User: The target is ribonuclease H from Zymomonas mobilis subsp. mobilis: MPDSSTQDKIVMIATDGACKGNPGFGGWGALLRYQGHEKAISGSENPTTNNRMELQAVIEALSCLKKPCQIELSTDSKYVMDGLTRWIHGWQKNGWLTAAKKPVKNADLWKQLLALTRQHDIAWKWVKGHAGHPDNERADQLASDAAIALMQQEKA

The starting design is a 66-residue minibinder: LDELIERYLAGLEPEAREFYEELRRRARRGGEEALTEFRQSLLIIGVPREIVEEVRRRYEALARAQ

Backbone model:
């Protein structure tokens, strides 16, 4: 019998954010895959920034999960990568302040993300944007479509 | 194993490296929470999951020997 138990228990997540302008109409998207099933989620916000939408996409995807999971999460967000691998440790140590003693940008979302990462076992896949990663391309389309839909709705 | 992990830590800025070394010390002293935190932090900086699992196994054995 083929043994697929380890891969069968991993949730595959791809996330992306988009924003028309800076600030502007934003969207976030995520694609979740588990045991042959998939779920696509998205949302929008105005005004916002690309960086906030990239963070929001990950937060919303992880928040979908009702129990601790093993996750493989892929994103092409350099902002999320840099925050988690370089910046967040200093922010936790200094109380979430910049060198100028001002609140770190997007600290509200960073704190939410950090709390969620502690609830799960996440292997991060830092992918190069739009370089043949189909699930990330779908997540990008979800984010872009959500931003465009909100923009069209507010125009009417 | 330690040498392999050290290669990943060597690429970090000094403050981040100090944070990881403190997590490693806590994890080596034992405790499920400390080891979980160290494992998750290694995953964030790109350590492959199979290597992180080997760290878990060895540190659990180390804690049992204490």
């Amino acid at each position: 019998m083929p043994d697929s138990s380890t891969q069968d228990k991993i949730v595959m997540i791809a996330t992306d954010g988009a924003c028309k302008g800076n600030p502007g109409f934003g969207g976030w998207g995520a694609l979740l895959r588990y045991q042959g099933h998939e779920k696509a989620i998205s949302g929008s916000e105005n005004p916002t920034t690309n960086n906030r939408m990239e963070l929001q996409a990950v937060i919303e995807a992880l928040s979908c999960l009702k129990k601790p999971c093993q996750i493989e999460l892929s994103t092409d967000s350099k902002y999320v990568m840099d925050g988690l691998t370089r910046w967040i440790h200093g922010w936790q140590k200094n109380g979430w302040l910049t060198a100028a003693k001002k609140p770190v940008k997007n600290a509200d979302l960073w704190k939410q993300l950090l709390a969620l990462t502690r609830q799960h076992d996440i292997a991060w896949k830092w992918v190069k944007g739009h370089a043949g990663h189909p699930d990330n391309e779908r997540a990008d389309q979800l984010a872009s479509d959500a931003a465009i839909a909100l923009m069209q709705q507010e125009k009417a | 194993l330690d040498e392999l992990i050290e290669r990943y830590l060597a690429g970090l800025e000094p403050e981040a490296r100090e944070f990881y070394e403190e997590l490693r010390r806590r994890a080596r002293r034992g405790g499920e929470e400390a080891l979980t935190e160290f494992r998750q932090s290694l995953l964030i900086i790109g350590v492959p999951r199979e290597i992180v699992e080997e760290v878990r196994r060895r540190y659990e054995a180390l804690a049992r020997a204490q």

What is the site like?

Expert: It spans the target's helical residues Leu84, Thr85, Arg86, His89, Thr117 and Arg118, strand residues Gln70, Ile71, Asp121 to Trp124 and Trp126, and loop residue Ile10. All structures and outcomes here are computed predictions, plausible but unverified by measurement. Each candidate is built on and compared with the reference, the best design so far. Initially that is the starting design, which has no reliable placement on the target.

User: So its contacts are unknown. Do Glu15 to Thr and Arg49 to Asn make it less effective at binding?

Expert: Yes, less effective, by prediction. This candidate also lacks a reliable placement, so no contacts explain why.

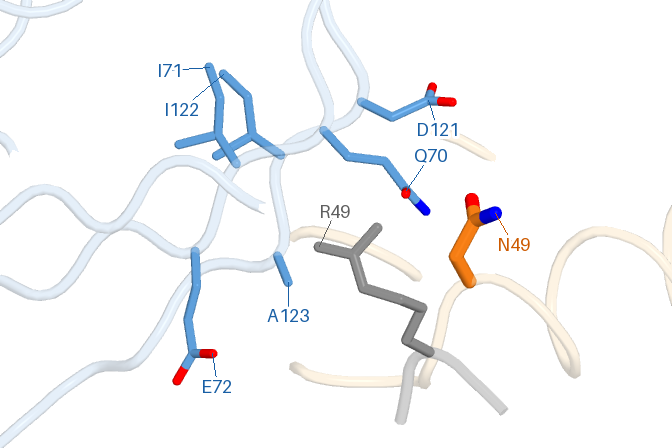
Arg49 to Asn, with the old side chain gray, the new one orange and target residues, including Ile71 and Asp121, blue. Only one of the repeated predictions is pictured each time, with dashes for its possible hydrogen bonds; a bond that most other predictions lack is treated as absent in the text.

User: How do Leu43 to Lys and Ile44 to Tyr, in helix 3, affect the favourability of binding?

Expert: It is predicted to go down. Docking stays uncertain, though losing two aliphatic side chains may remove useful hydrophobic surface.

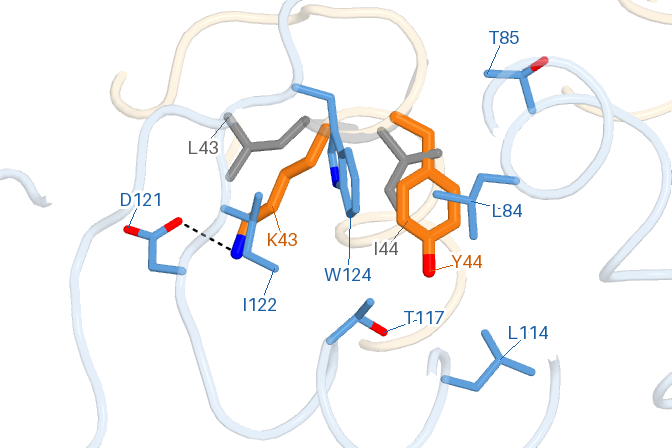
Leu43 to Lys and Ile44 to Tyr, with target Leu84, Ile122 and Trp124.

User: What would you expect from Gln40 to Leu in helix 3 and Arg49 to Leu in helix 4?

Expert: Weaker predicted binding. Both trade polar groups for hydrocarbon, but without a settled placement the cause is unclear.

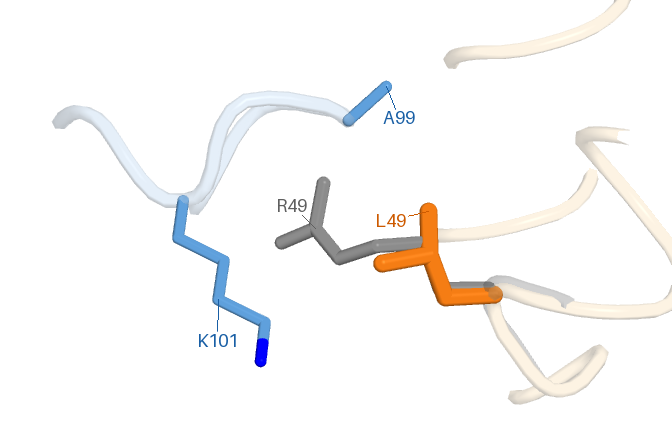
Arg49 to Leu, with the old binder laid onto the new pose, beside target Ala99 and Lys101.

User: Is Glu15 to Asn with Ile44 to Met worth pursuing?

Expert: Probably not; it is predicted to bind worse, with some doubt. There are still no dependable contacts to interpret.

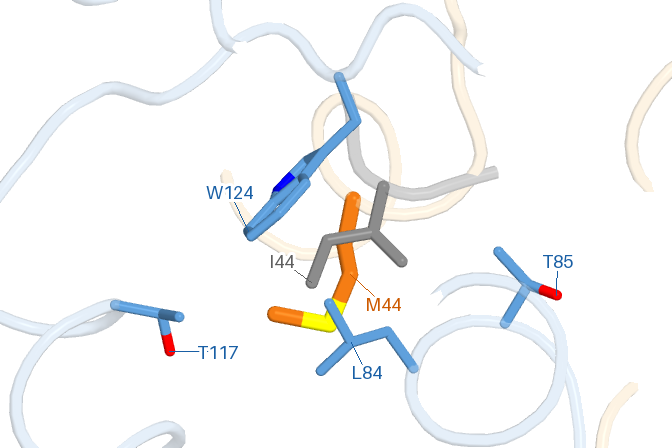
Ile44 to Met, with target Leu84, Thr85 and Trp124.

User: Would Glu18 to Ala and Phe19 to Tyr, in helix 2, make a stronger or weaker candidate?

Expert: Neither; predicted binding is about equivalent and docking remains unresolved. The starting design stays the reference.

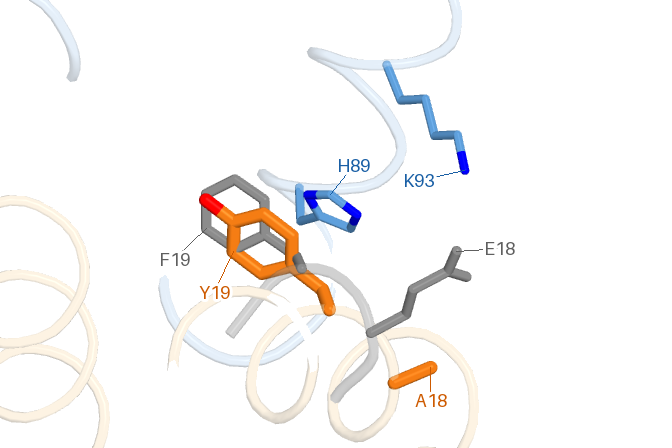
Glu18 to Ala and Phe19 to Tyr, with target His89 and Lys93.

User: Do Phe19 to Tyr and Gln40 to Arg render the binder less effective?

Expert: No, far more effective in the prediction, and both enter the reference. The binder now has a defined placement, with Tyr19 against target His89 and Arg40 against target Arg118. Arginines can stack their flat ends despite sharing a charge, which may apply here. Since Tyr19 brings no gain in the previous candidate, Arg40 is the likelier driver, though they may cooperate.

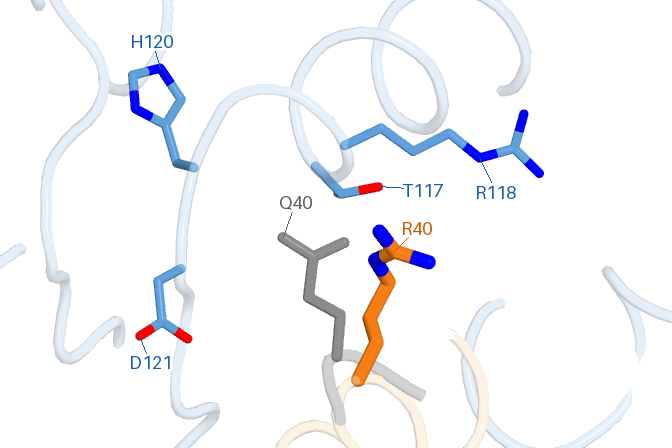
Gln40 to Arg, with target Thr117, Arg118 and Asp121.

User: Binder Glu18 and Arg26 make no lasting contact. How does changing both to Ala affect the favourability of binding?

Expert: It is essentially unaffected in the prediction, so neither is kept. The alanines also stay off the target, which probably explains the tolerance despite some contact shifts elsewhere.

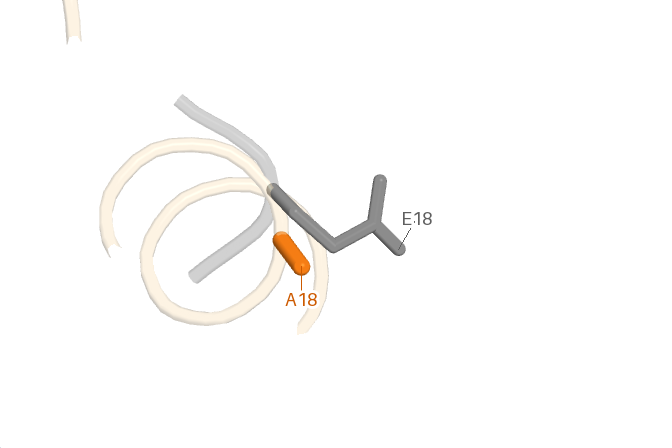
Glu18 to Ala, with no target residue near enough to draw.

User: Binder Leu4 is off the interface, while Tyr20 rests on target His89. What should Leu4 to Ala and Tyr20 to Phe do to binding strength?

Expert: Probably nothing, by prediction, and the reference stands. Ala4 stays clear and Phe20 only grazes His89. Binder Tyr19 gains a hydrogen bond to that histidine and Glu13 a salt bridge to target Arg86, perhaps compensating.

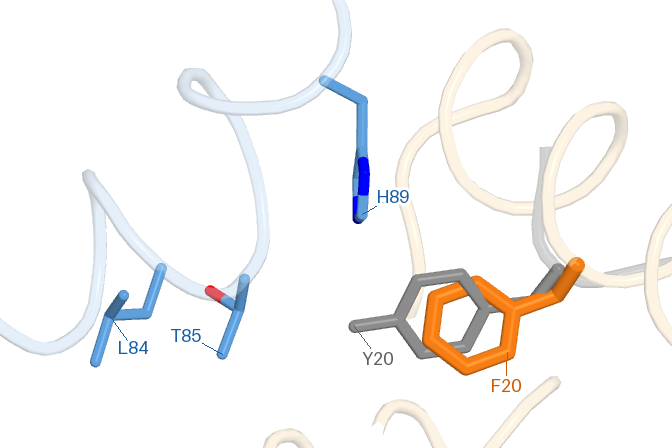
Tyr20 to Phe, with target Leu84, Thr85 and His89.

User: Is Leu4 to Ala with Arg40 to Gln worth pursuing? Of the two, only Arg40 touches the target, at Arg118.

Expert: No, it is predicted to bind far worse, and the defined placement is lost. Ala4 is tolerated in the previous candidate, so losing Arg40 is the likely cause.

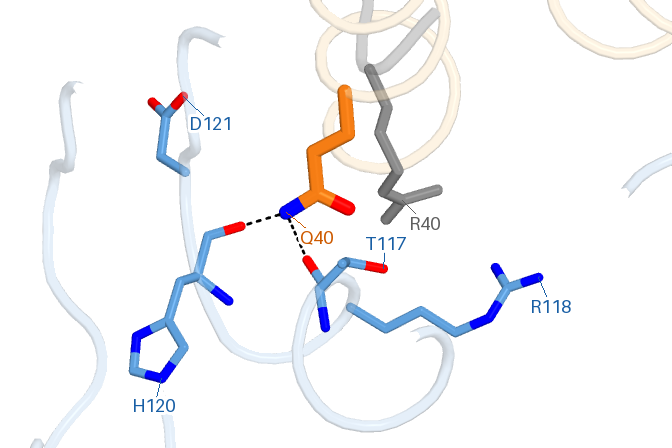
Arg40 to Gln, with target Arg118 and Asp121.

User: Binder Ser41 has no regular partner, and Glu53 lies near target Asp121, another negative charge. Would Ser41 to Phe and Glu53 to Arg make a stronger or weaker candidate?

Expert: Far stronger, the prediction suggests, and both join the reference. Phe41 lies against target Thr85, while Arg53 makes no persistent contact. Binder Glu15 gains a salt bridge to target Arg86 and Ala16 meets target Thr85, although Arg39 loses its bridge to target Asp121. Added packing and relief of repulsion could both contribute.

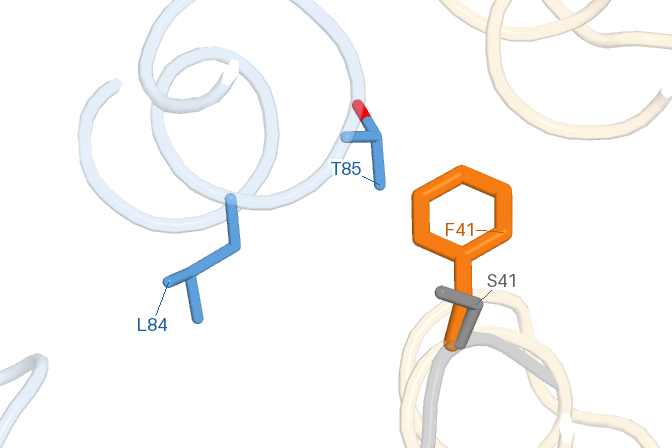
Ser41 to Phe, with target Leu84 and Thr85.

User: Do Leu1 to Met, Glu15 to Pro, Arg40 to Gln and Val47 to Thr make the binder less effective? Glu15 pairs with target Arg86 and Arg40 meets target Arg118; the other two are loop residues without partners.

Expert: Yes, far less effective by prediction, with no reliable docking. Removing Arg40 again is suspect, but proline also removes a charge and may disturb helix 2, so the blame cannot be apportioned.

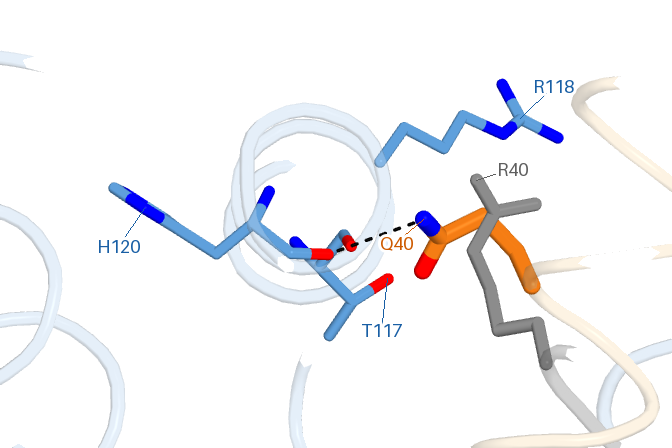
Arg40 to Gln, with target Thr117, Arg118 and His120.

User: Binder Arg26 is unengaged, and Phe41 covers target Thr85. How is the favourability of binding affected by Arg26 to Ala and Phe41 to Arg?

Expert: It goes down sharply in the prediction. Arg41 hydrogen-bonds to target Gln92, while binder Glu15 loses its salt bridge and Ala16 its packing, despite gains elsewhere. Ala26 is tolerated earlier, which suggests this patch suits an aromatic ring better than a flexible cation.

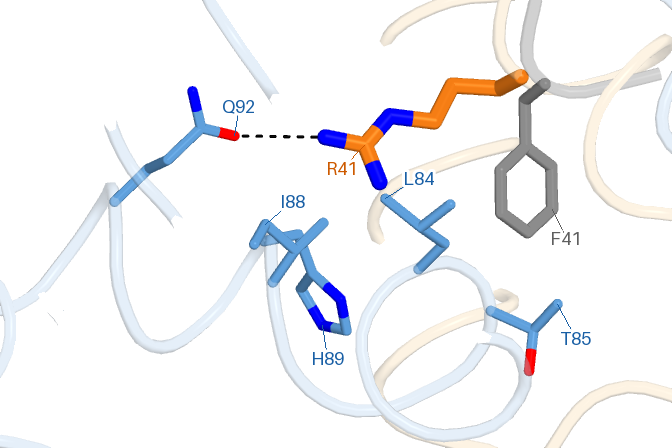
Phe41 to Arg, with target Thr85, His89 and Gln92.

User: What would you expect from Arg26 to Ala, Arg40 to Lys, Phe41 to Arg and Glu50 to Asp? Only Arg40 and Phe41 touch the target, at Arg118 and Thr85.

Expert: Much weaker predicted binding. Lys40 hydrogen-bonds to the backbone of target His120, and Arg41 merely brushes target Leu84, Ile88 and Gln92. The edits shared with the previous candidate could explain the loss, so this says little about lysine.

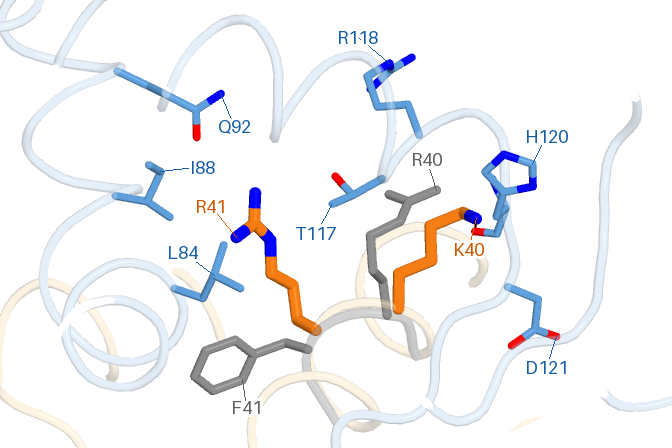
Arg40 to Lys and Phe41 to Arg, with target Gln92, Arg118 and His120.

User: Is Ile5 to Leu with Arg58 to Ala worth pursuing? Neither old residue engages the target.

Expert: Not for binding; the prediction is about unchanged, and the reference stays. Neither new residue makes contact. Binder Tyr19 and Phe41 gain interactions with target His89, while Arg40 leaves target Arg118, so that pairing may not fully explain Arg40's value.

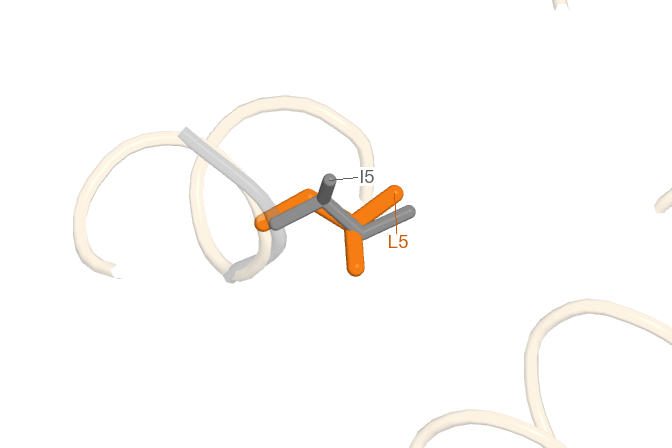
Ile5 to Leu, with no target residue close enough to show.

User: Binder Glu15 bridges to target Arg86. Ile44 nestles against target Leu84 and Trp124, with a backbone hydrogen bond to Trp126. Would Glu15 to Pro and Ile44 to Val be stronger or weaker?

Expert: Far weaker, it seems from the prediction. Val44 keeps those contacts, but Pro15 hardly reaches Arg86, and binder Glu13 and Ala16 lose their packing. That points toward the proline, although neither edit is isolated.

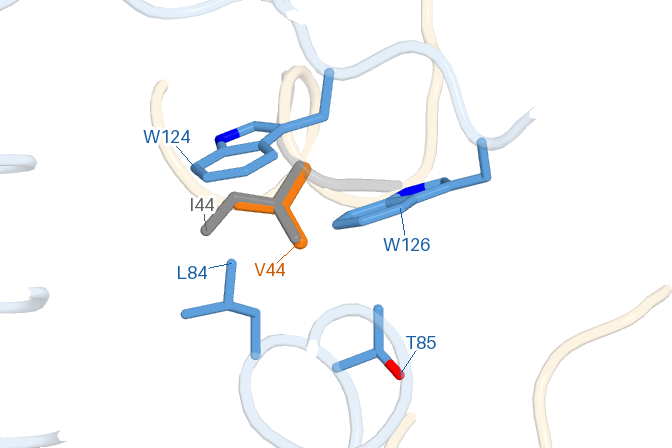
Ile44 to Val, with target Leu84, Trp124 and Trp126.

User: Binder Glu22 forms a salt bridge with target Lys93. Arg49 forms one with target Asp121, hydrogen-bonds to the target backbone at Ile71 and Asp121, and touches Ala123. Do Glu22 to Asn and Arg49 to Lys make binding less effective?

Expert: Yes, far less effective as modelled, and the placement becomes uncertain. Lysine keeps the charge but probably cannot reproduce arginine's spread of hydrogen bonds. Losing Glu22's charge may also matter.

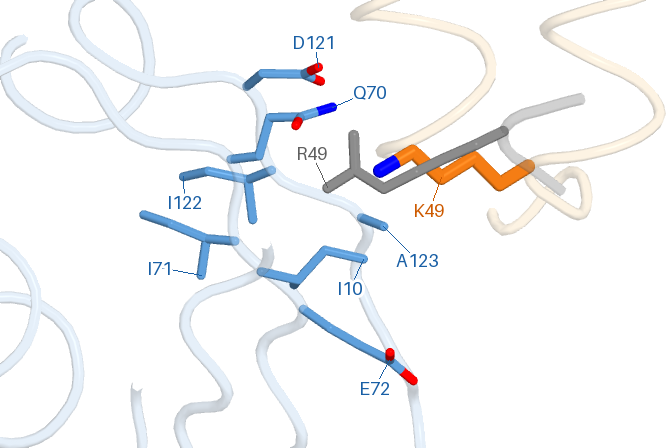
Arg49 to Lys, with target Ile71, Asp121 and Ala123.

User: How do Tyr19 to Ala, Glu37 to Tyr, Arg40 to Glu and Ile44 to Glu affect the favourability of binding? Tyr19 meets target His89, Glu37 skims target Arg118, Arg40 leans on it, and Ile44 sits against target Leu84 and Trp124.

Expert: It falls steeply in the prediction, leaving no trustworthy placement. Removing a ring, reversing a charge and putting a carboxylate on a hydrophobic patch could each hurt.

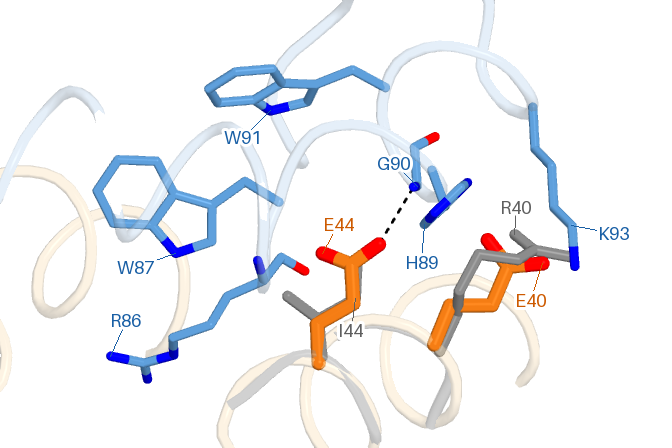
Arg40 to Glu and Ile44 to Glu, with the old binder laid onto the new pose, beside target Arg86, His89 and Lys93.

User: What would Ile5 to Leu, Gly11 to Glu, Val52 to Ala and Arg58 to Ala do to binding strength, if anything? None of the old residues holds a target contact.

Expert: Strengthen it, by prediction, and all four are kept. The new residues also stay off the target, but binder Arg39 regains its bridge to target Asp121 and Ile44 its packing on target Thr85, while Arg49 leaves target Ala123. Leu5 and Ala58 are neutral as a pair, so Glu11 or Ala52 probably contributes, perhaps by adjusting the binder's shape.

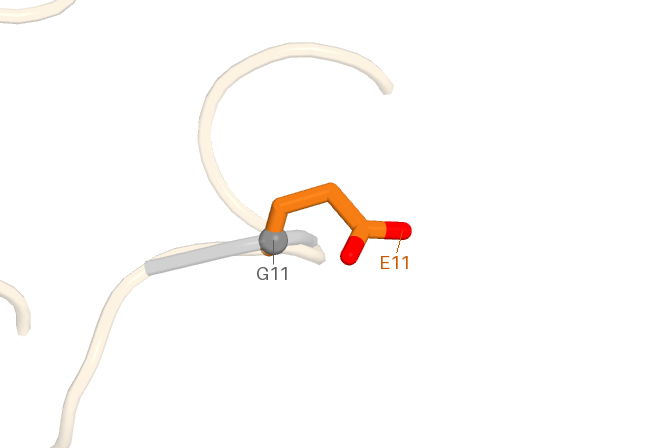
Gly11 to Glu, with no target residue within drawing range.

User: Which design is best overall?

Expert: That last candidate, predicted to bind far better than the start. It carries Ile5 to Leu, Gly11 to Glu, Phe19 to Tyr, Gln40 to Arg, Ser41 to Phe, Val52 to Ala, Glu53 to Arg and Arg58 to Ala.

Its sequence is: LDELLERYLAELEPEAREYYEELRRRARRGGEEALTEFRRFLLIIGVPREIAREVRRAYEALARAQ

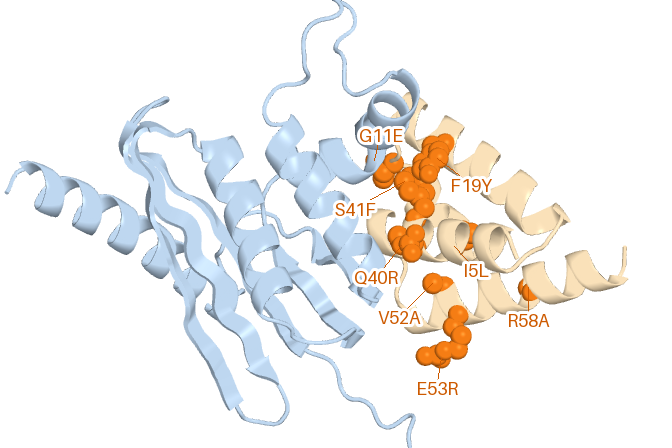
The final complex, with the target pale blue, the binder pale orange and side chains that differ from the start as orange spheres.

User: What does this target want from a binder?

Expert: The predictions most clearly favour arginine at binder position 40, beside target Arg118, and phenylalanine at 41, against target Thr85. They also favour aliphatic residues nearby. Binder Leu43 covers target Ile122 and Ala123, and Ile44 covers target Leu84, Thr85 and Trp124, with backbone hydrogen bonds linking the pair to target Trp124 and Trp126.

Around that core, binder Arg39 and Arg49 complement target Asp121, with Arg49 also bonding to the target backbone. Binder Glu13 and Glu15 meet target Arg86, small Ala16 fits against target Thr85, and aromatic Tyr19 and polar Glu22 engage target His89.

The predictions argue against glutamine at binder position 40 and arginine at 41. Less certainly, because the edits come in groups, they disfavour proline at 15, charges at 43 or 44, an acid at 53, and replacing Arg49, even with lysine.